Biochemist: Which surface of the target, a HigB family toxin from Sphaerotilaceae, does this nanobody cover?

Target: MNVVSQTRLRLFWTTHPTAKGSLANWYRTVSHARWTCFADVRKTYNSADLVGNFVVFNIGDYFRVVVDIAYATRHVYIKHVFTHPEYERWNP

Starting nanobody: EVQLLESGGGLVQPGGSLRLSCAASGRLIDVLMEAWFRQAPGKERELVSEISDNGNTEYADSVKGRFTISRDNSKNTLYLQMNSLKPEDTAVYYCNALTVRGNDVYDYWGQGTLVTVSS

Co-folded model of the target and the binder:
């Protein structure tokens, strides 16, 4: 998948250093993935959730990545990177 | 160990241009992202621009439209073209490469090159 706004990851782990390894590995995995539907996403990340039009990834117990996926163009747009409390506040 | 070395810094007048280069002393393997950071005196280091392994580029709002990040794979060199320079761009500029080997993530940092924008 072509991951867009990858800088959001770097900005997040600059203030949350414990997220760096897991988020960098998430980016690498997604960059090499060929997802055509949400079922493919769940084969790679079985805890991934659909929340409205967003896909939400659980990155360890404390971090969340919220994306928009355009399957036809193979793009993943990073919308938010959250701690668990930030995600709950954002919650739809 | 691979080292990054910045060059191309110097003194330039407002409105001028500089091109920064970052060369690796050896081959970096499994590079995920490369970036330019800067640190002005008394300030925290800030991200200026980033290029991913798939070629996507991103810029800090303060440099959008003035700076361009690029990579020449044949020379194994990262560039930052800086146009329309302002006194606020005065800083030490650092290049960075982020690599992933297995599950381990490594940062490589250059020693920095000084850019001074002053009349």
């Amino acid at each position: 998948m072509n991951v867009v706004s990858q800088t959001r990851l770097r900005l997040f782990w600059t203030t949350h250093p414990t997220a760096k390894g897991s988020l960098a590995n998430w980016y690498r995995t997604v960059s090499h993935a060929r997802w055509t539907c949400f079922a493919d996403v769940r084969k790679t990340y079985n805890s991934a959730d659909l929340v409205g039009n967003f896909v939400v990834f659980n990155i360890g117990d404390y971090f969340r990545v919220v994306v928009d996926i355009a399957y036809a163009t193979r793009h993943v747009y990073i919308k938010h990177v959250f701690t668990h409390p930030e995600y709950e506040r954002w919650n739809p | 160990e691979v080292q990054l070395l910045e060059s191309g810094g110097g003194l330039v007048q407002p409105g001028g241009s500089l091109r920064l280069s970052c060369a690796a002393s050896g081959r970096l393997i499994d590079v995920l992202m490369e970036a330019w950071f800067r640190q002005a005196p008394g300030k925290e280091r800030e991200l200026v621009s980033e290029i991913s392994d798939n070629g996507n580029t991103e810029y800090a709002d303060s440099v959008k439209g003035r700076f361009t990040i690029s990579r020449d794979n044949s020379k194994n060199t990262l560039y930052l073209q800086m146009n329309s320079l302002k006194p606020e761009d005065t800083a030490v500029y650092y290049c960075n490469a982020l690599t992933v080997r297995g599950n381990d993530v490594y940062d490589y940092w250059g020693q920095g090159t000084l850019v001074t924008v002053s009349s």

Structural biologist: The target's N-terminal strand and the helical face that follows, including Q6, R10, W13, K20, Y27 and R28. Numbering runs sequentially along each chain, without an antibody scheme. All structures and binding effects here are computed predictions, not laboratory measurements. Each mutant is built on and compared with the reference, the best design so far.

Biochemist: How would I51S/L98Y/N103K in the binder change the interaction?

Structural biologist: It is predicted to weaken it greatly. In the reference, binder I51 grazes target Q6, L98 packs on target W13, and the N103 backbone hydrogen-bonds to target N25. The mutant has no reliable pose, and the three mutations can't be separated.

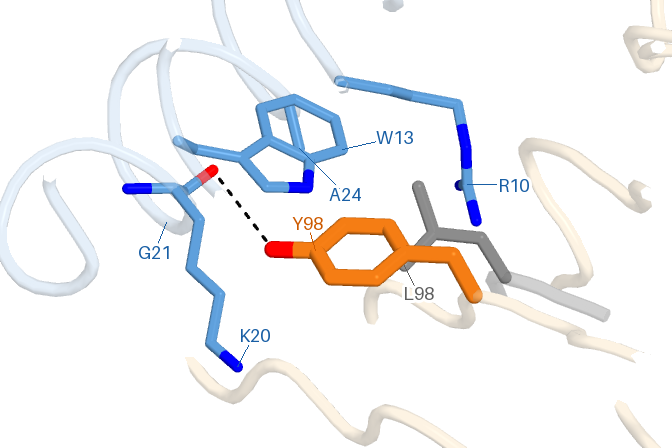
L98Y near target R10, W13 and K20, with the old side chain gray, the new one orange and target residues blue. Each close-up shows one of several predicted models, with close polar atoms joined by dashes; only those that persist from model to model count as bonds in the text.

Biochemist: What is the expected affinity change for E50L?

Structural biologist: None to speak of. This CDR2 glutamate gives up a salt bridge to target R10 and a hydrogen bond to T7. Leucine rests against target Q6 instead, while binder S52 gains contacts with target Y27, which may compensate.

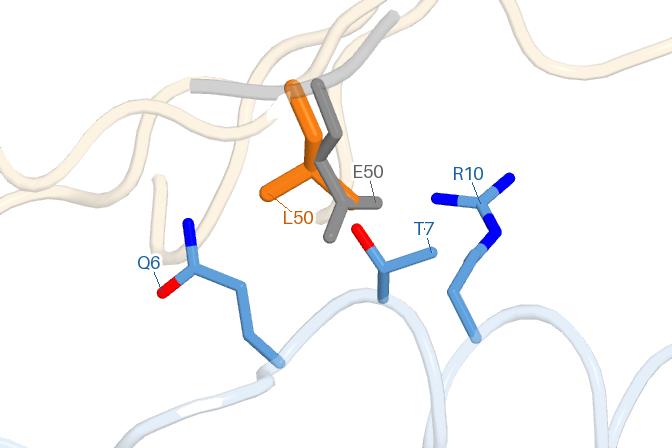
E50L with target Q6, T7 and R10.

Biochemist: Does the nanobody bind better with D53S/G102A/D107N?

Structural biologist: No, worse, by the prediction. Binder position 53 loses its hydrogen bond to target Y27, 107 its salt bridge to target K20, and 102 its faint contacts. Binder V105 also leaves target A24. Any of these could contribute.

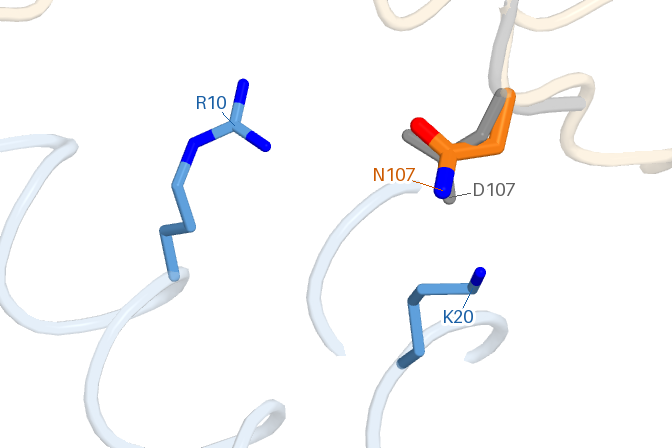
D107N with target R10 and K20.

Biochemist: Would L32Y/N96E/N103Y lose grip on the target?

Structural biologist: Yes, its predicted grip loosens sharply, leaving no trustworthy pose. Binder L32 in CDR1 normally lies against target A24, Y27 and R28, while N96 and N103 hydrogen-bond to target R10 and N25. Tyrosine might crowd the leucine's site, but that isn't isolated.

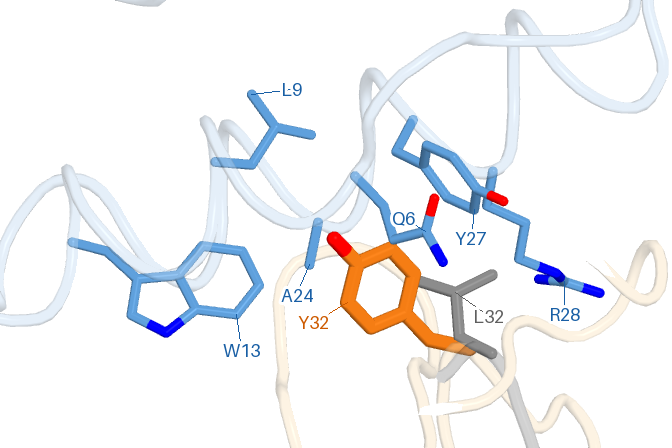
L32Y with target W13, A24, Y27 and R28.

Biochemist: How does L98T stack up against the reference?

Structural biologist: Behind it in predicted binding. The CDR3 leucine packs against target W13, whereas threonine only brushes target R10. A shorter, more polar side chain probably can't cover the indole ring.

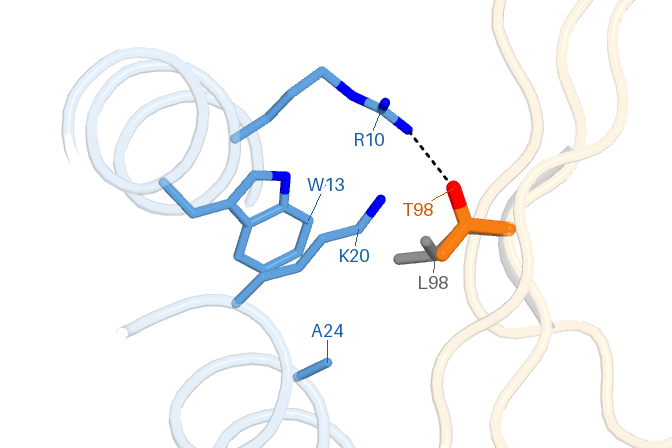
L98T with target R10, W13, K20 and A24.

Biochemist: Could L98D weaken the interaction?

Structural biologist: Yes, it likely weakens it severely, and no dependable pose emerges. Aspartate would put a charge where leucine meets target W13. Together with threonine, that suggests this site wants a hydrophobic partner, despite the target's nearby R10 and K20.

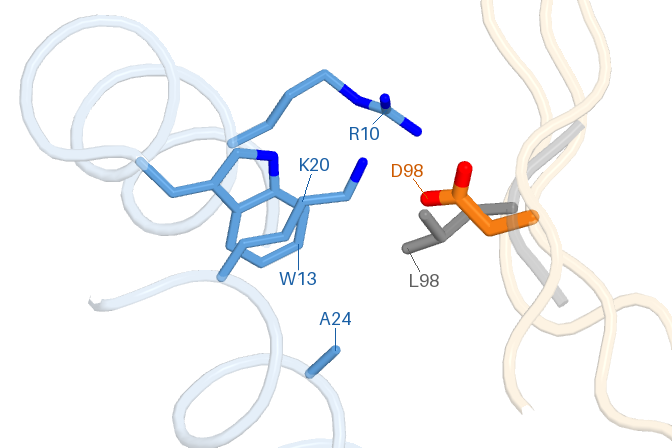
L98D laid onto the earlier design's pose, near target R10, W13 and K20.

Biochemist: How would E50Q change the interaction?

Structural biologist: It likely wouldn't. Glutamine trades the salt bridge for a hydrogen bond to target R10 and packs on Q6, losing the bond to T7. As with leucine, the binder seems able to manage without a charge here.

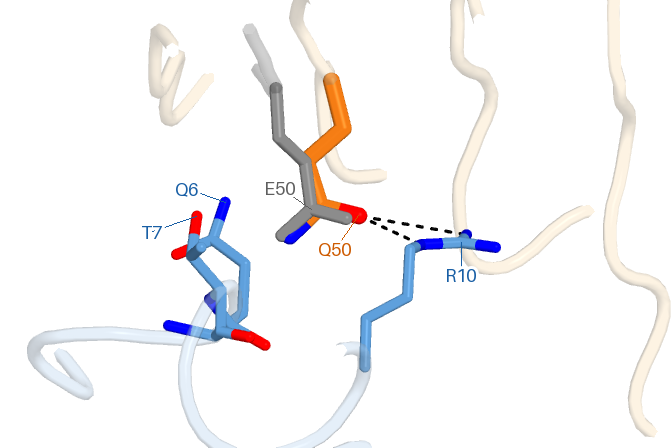
E50Q with target Q6, T7 and R10.

Biochemist: What affinity change is expected for S52R?

Structural biologist: A decrease. The small CDR2 serine sits against target Q6, and with arginine the complex can't be placed with confidence. There may be too little room for a long, charged side chain.

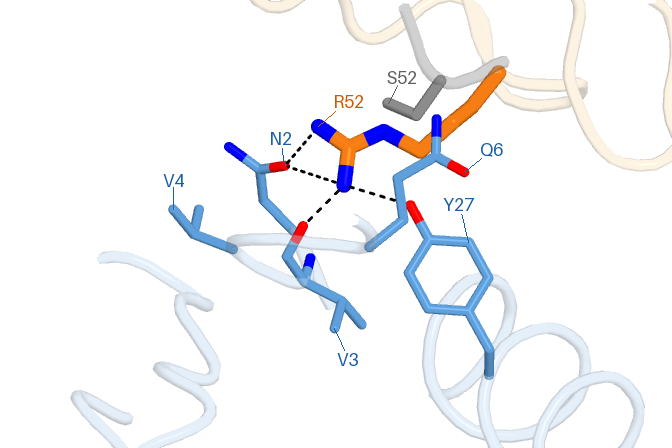
S52R with target N2, V3, Q6 and Y27.

Biochemist: Is binding better with M33Q?

Structural biologist: No, it is predicted to be worse. In CDR1, glutamine keeps methionine's packing on target Q6 and Y27 and adds hydrogen bonds to both, though binder E58 slips off target S5. Those bonds may not repay the cost of stripping water from an amide.

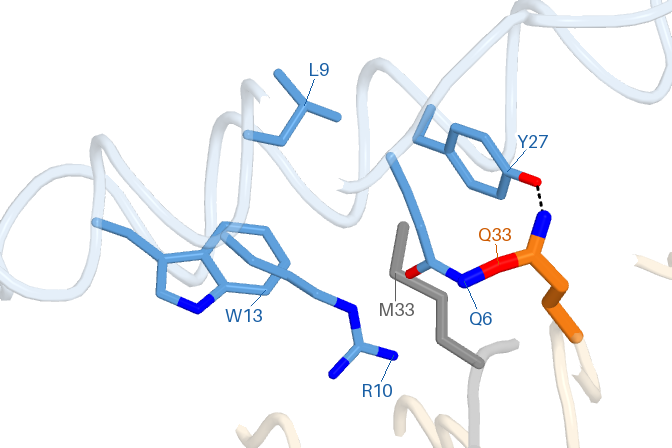
M33Q with target Q6, R10, W13 and Y27.

Biochemist: Would D53H loosen the grip?

Structural biologist: No, the predicted grip tightens greatly. The CDR2 aspartate hydrogen-bonds to target Y27; histidine packs against that tyrosine and hydrogen-bonds to target S31. A ring with polar nitrogens plausibly suits an aromatic neighbor beside a hydroxyl. This mutant becomes the reference.

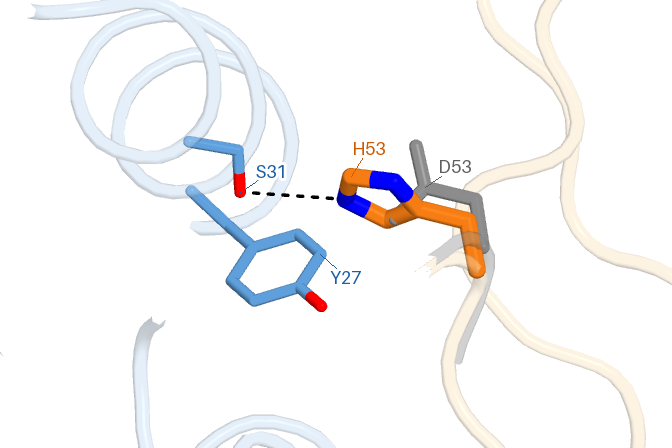
D53H with target Y27 and S31.

Biochemist: How does M33F/V100M/Y106T compare with that reference?

Structural biologist: Ahead in predicted binding, so all three carry forward. Binder F33 packs on target Q6 and Y27, where methionine in this reference also reaches R10 and W13. M100 extends valine's contact with target R28 to A24 and N25. Position 106 has no steady contact either way.

Elsewhere, binder D107 gains a salt bridge to target R10, H53 switches its hydrogen bond from target S31 to Y27, and E50 loses its bond to target T7. Broader hydrophobic coverage at 100 may help, but no single mutation can take the credit.

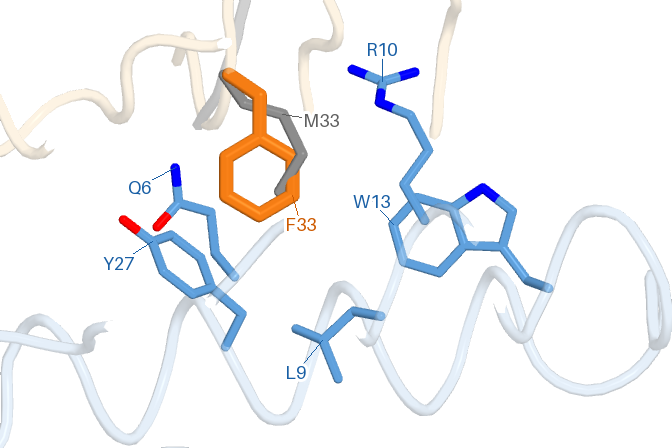
M33F with target Q6, R10, W13 and Y27.

Biochemist: Could D30G weaken the interaction?

Structural biologist: Unlikely; it should stay similar. Neither residue at this CDR1 position makes lasting contact with the target. The reference keeps aspartate.

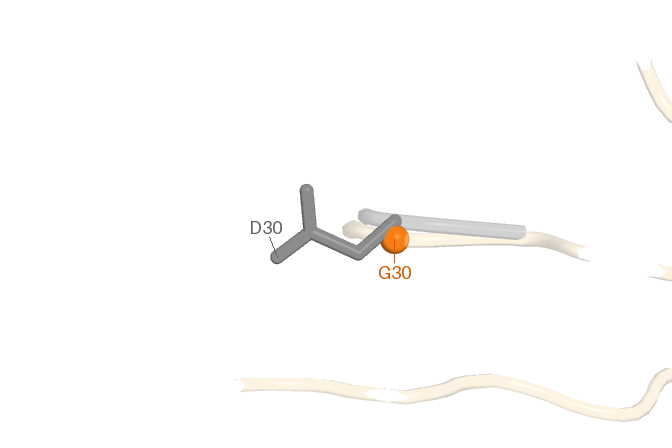
D30G, with no target residue close enough to be drawn.

Biochemist: How would S52R change the interaction in this background?

Structural biologist: It is predicted to weaken it drastically. Serine still nestles against target Q6, and arginine again yields no credible pose, consistent with a cramped site in both backgrounds.

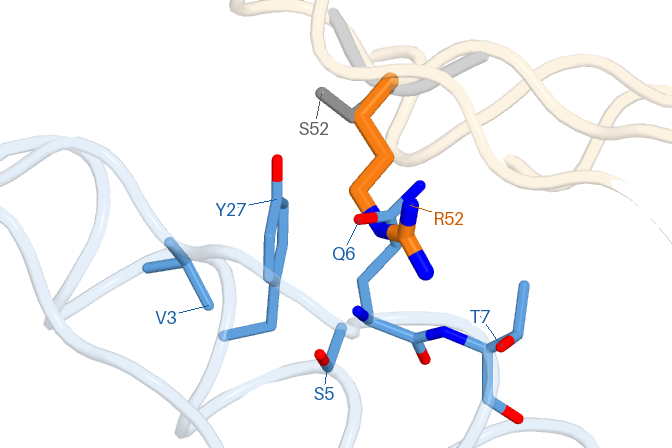
S52R laid onto the earlier design's pose, near target S5, Q6, T7 and Y27.

Biochemist: What is the expected affinity change for L32V/E50D/N54Y?

Structural biologist: A large decrease. Binder V32 keeps target Y27 but loses A24 and R28. D50 retains the salt bridge to target R10 while shifting from T7 to Q6, and Y54 settles on target S31 and H32. Binder H53 also loses its hold on target Y27. Thinner packing on that helix could explain the drop, though the mutations are confounded.

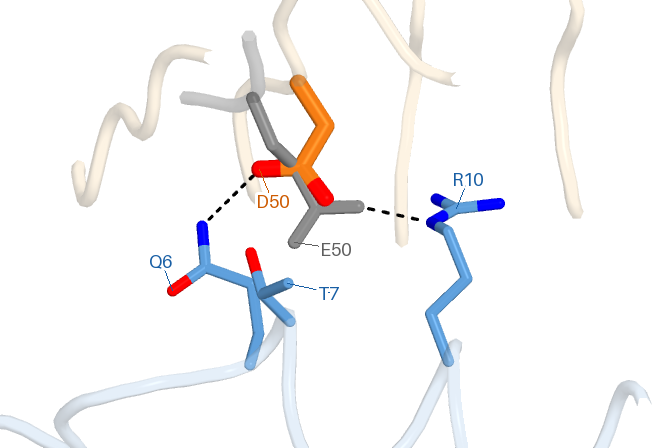
E50D with target Q6, T7 and R10.

Biochemist: Does N54K make it bind better?

Structural biologist: No, predicted binding is about the same. The CDR2 asparagine only skims the target's N-terminus, Y27 and S31. Lysine packs on target S31 and hydrogen-bonds to its backbone, apparently too little to matter.

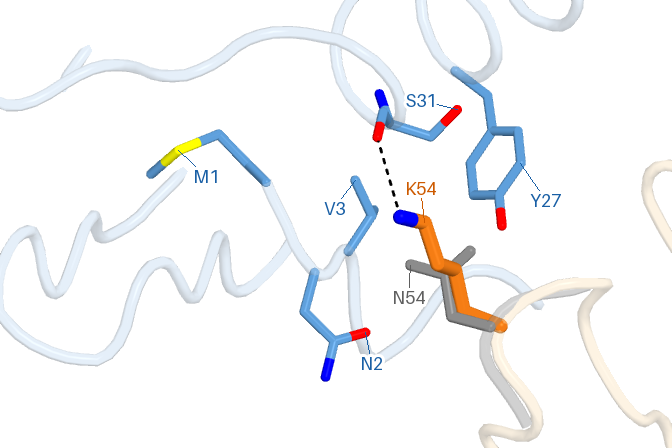
N54K with target M1, V3, Y27 and S31.

Biochemist: Would F33E/N54P/N56D lose grip?

Structural biologist: Yes, heavily in the prediction, with no convincing pose. Glutamate replaces the ring against target Q6 and Y27, proline constrains CDR2, and aspartate alters the residue that hydrogen-bonds to target N2 and the V3 backbone. Each is a plausible liability.

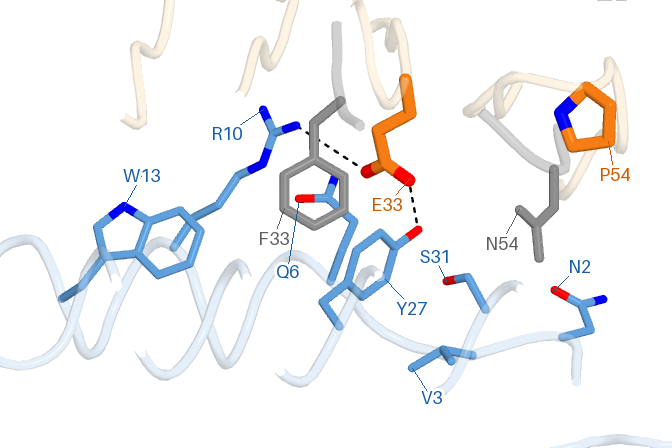
F33E and N54P with target N2, V3, Q6, Y27 and S31.

Biochemist: Where does F33W stand against the reference?

Structural biologist: Behind it in computed binding. Tryptophan adds target L9, R10 and W13 to phenylalanine's contacts, but binder L32 loses target A24 and R28, and binder E58 stops packing on target Q6. The larger ring seems to gain its contacts at its neighbors' expense.

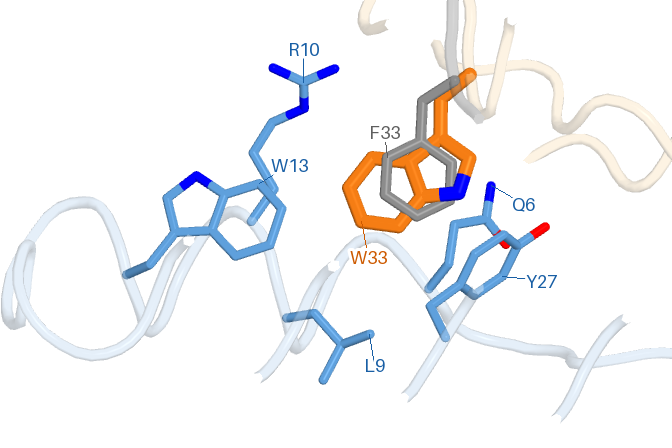
F33W with target Q6, L9, R10, W13 and Y27.

Biochemist: Could N54Q weaken the interaction?

Structural biologist: Unlikely; it should strengthen it. One carbon longer than asparagine, glutamine hydrogen-bonds to the backbone of target M1, V3 and S31 and packs on S31, although binder E58 loses its packing on target Q6. Its amide can both donate and accept, perhaps letting it bridge the N-terminus and helix as lysine doesn't. This becomes the reference.

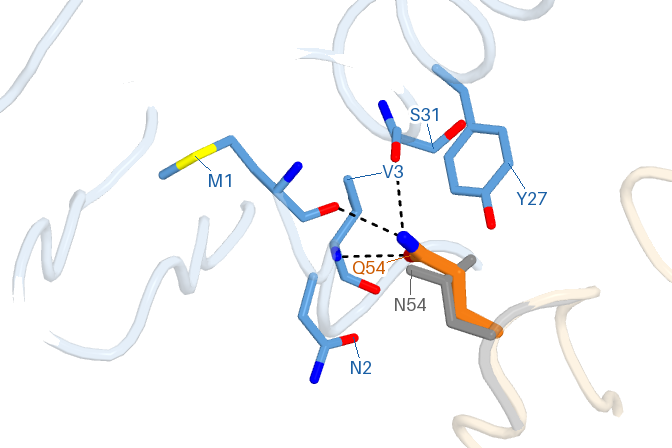
N54Q with target M1, V3, Y27 and S31.

Biochemist: How would R101V change the interaction?

Structural biologist: It likely wouldn't. Both side chains at this CDR3 position merely graze target R28, and removing the positive charge brings no evident benefit. Arginine stays.

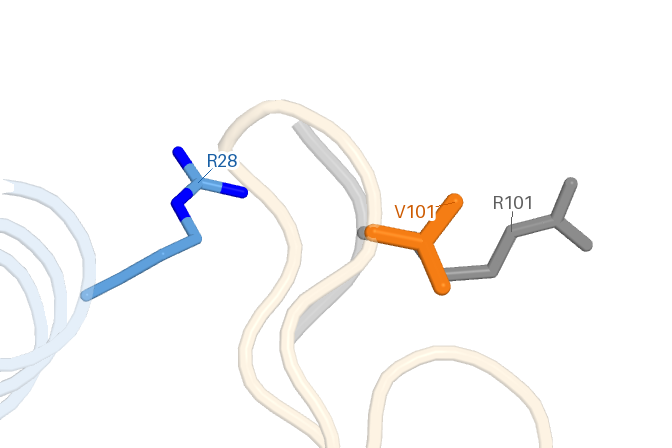
R101V with target R28.

Biochemist: Which design comes out best overall?

Structural biologist: The one carrying M33F/D53H/N54Q/V100M/Y106T. Its modelled interface is confident, and its predicted binding is far better than the starting nanobody's.

Final sequence: EVQLLESGGGLVQPGGSLRLSCAASGRLIDVLFEAWFRQAPGKERELVSEISHQGNTEYADSVKGRFTISRDNSKNTLYLQMNSLKPEDTAVYYCNALTMRGNDVTDYWGQGTLVTVSS

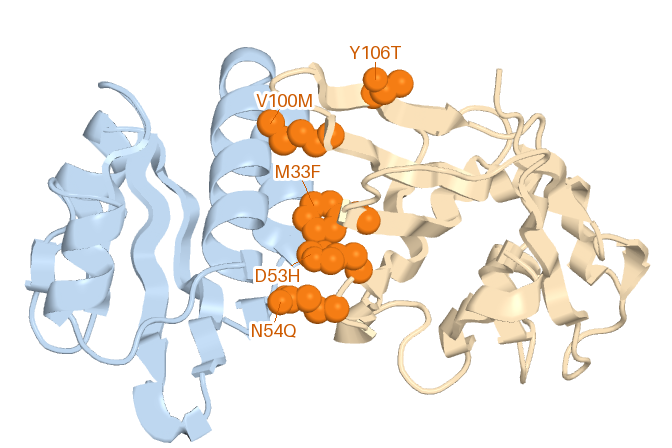
The final complex, with the target pale blue, the binder pale orange and side chains that differ from the start as orange spheres.

Biochemist: So what does this target want from a binder?

Structural biologist: The predictions favor well-fitted hydrophobic cover on the helical face: binder L98 on target W13, and L32, F33 and M100 across target Y27, A24 and R28, though F33 and M100 are only supported as part of a group. The clearest individual gains come from a polar ring, binder H53, on target Y27, and an amide, binder Q54, long enough to reach the target's exposed backbone.

Around these, binder N56 and E58 hydrogen-bond along the target's N-terminal stretch, N96 and E50 meet target R10, and D107 pairs with target R10 and K20. The charge at binder 50 looks dispensable, and positions 30 and 101 tolerate the substitutions tried.

The predictions argue against short polar or acidic residues at binder 98, arginine in place of the small serine at 52, and glutamine or oversized tryptophan at 33. New contacts seem worthwhile only when their chemistry suits the site and the neighboring packing survives.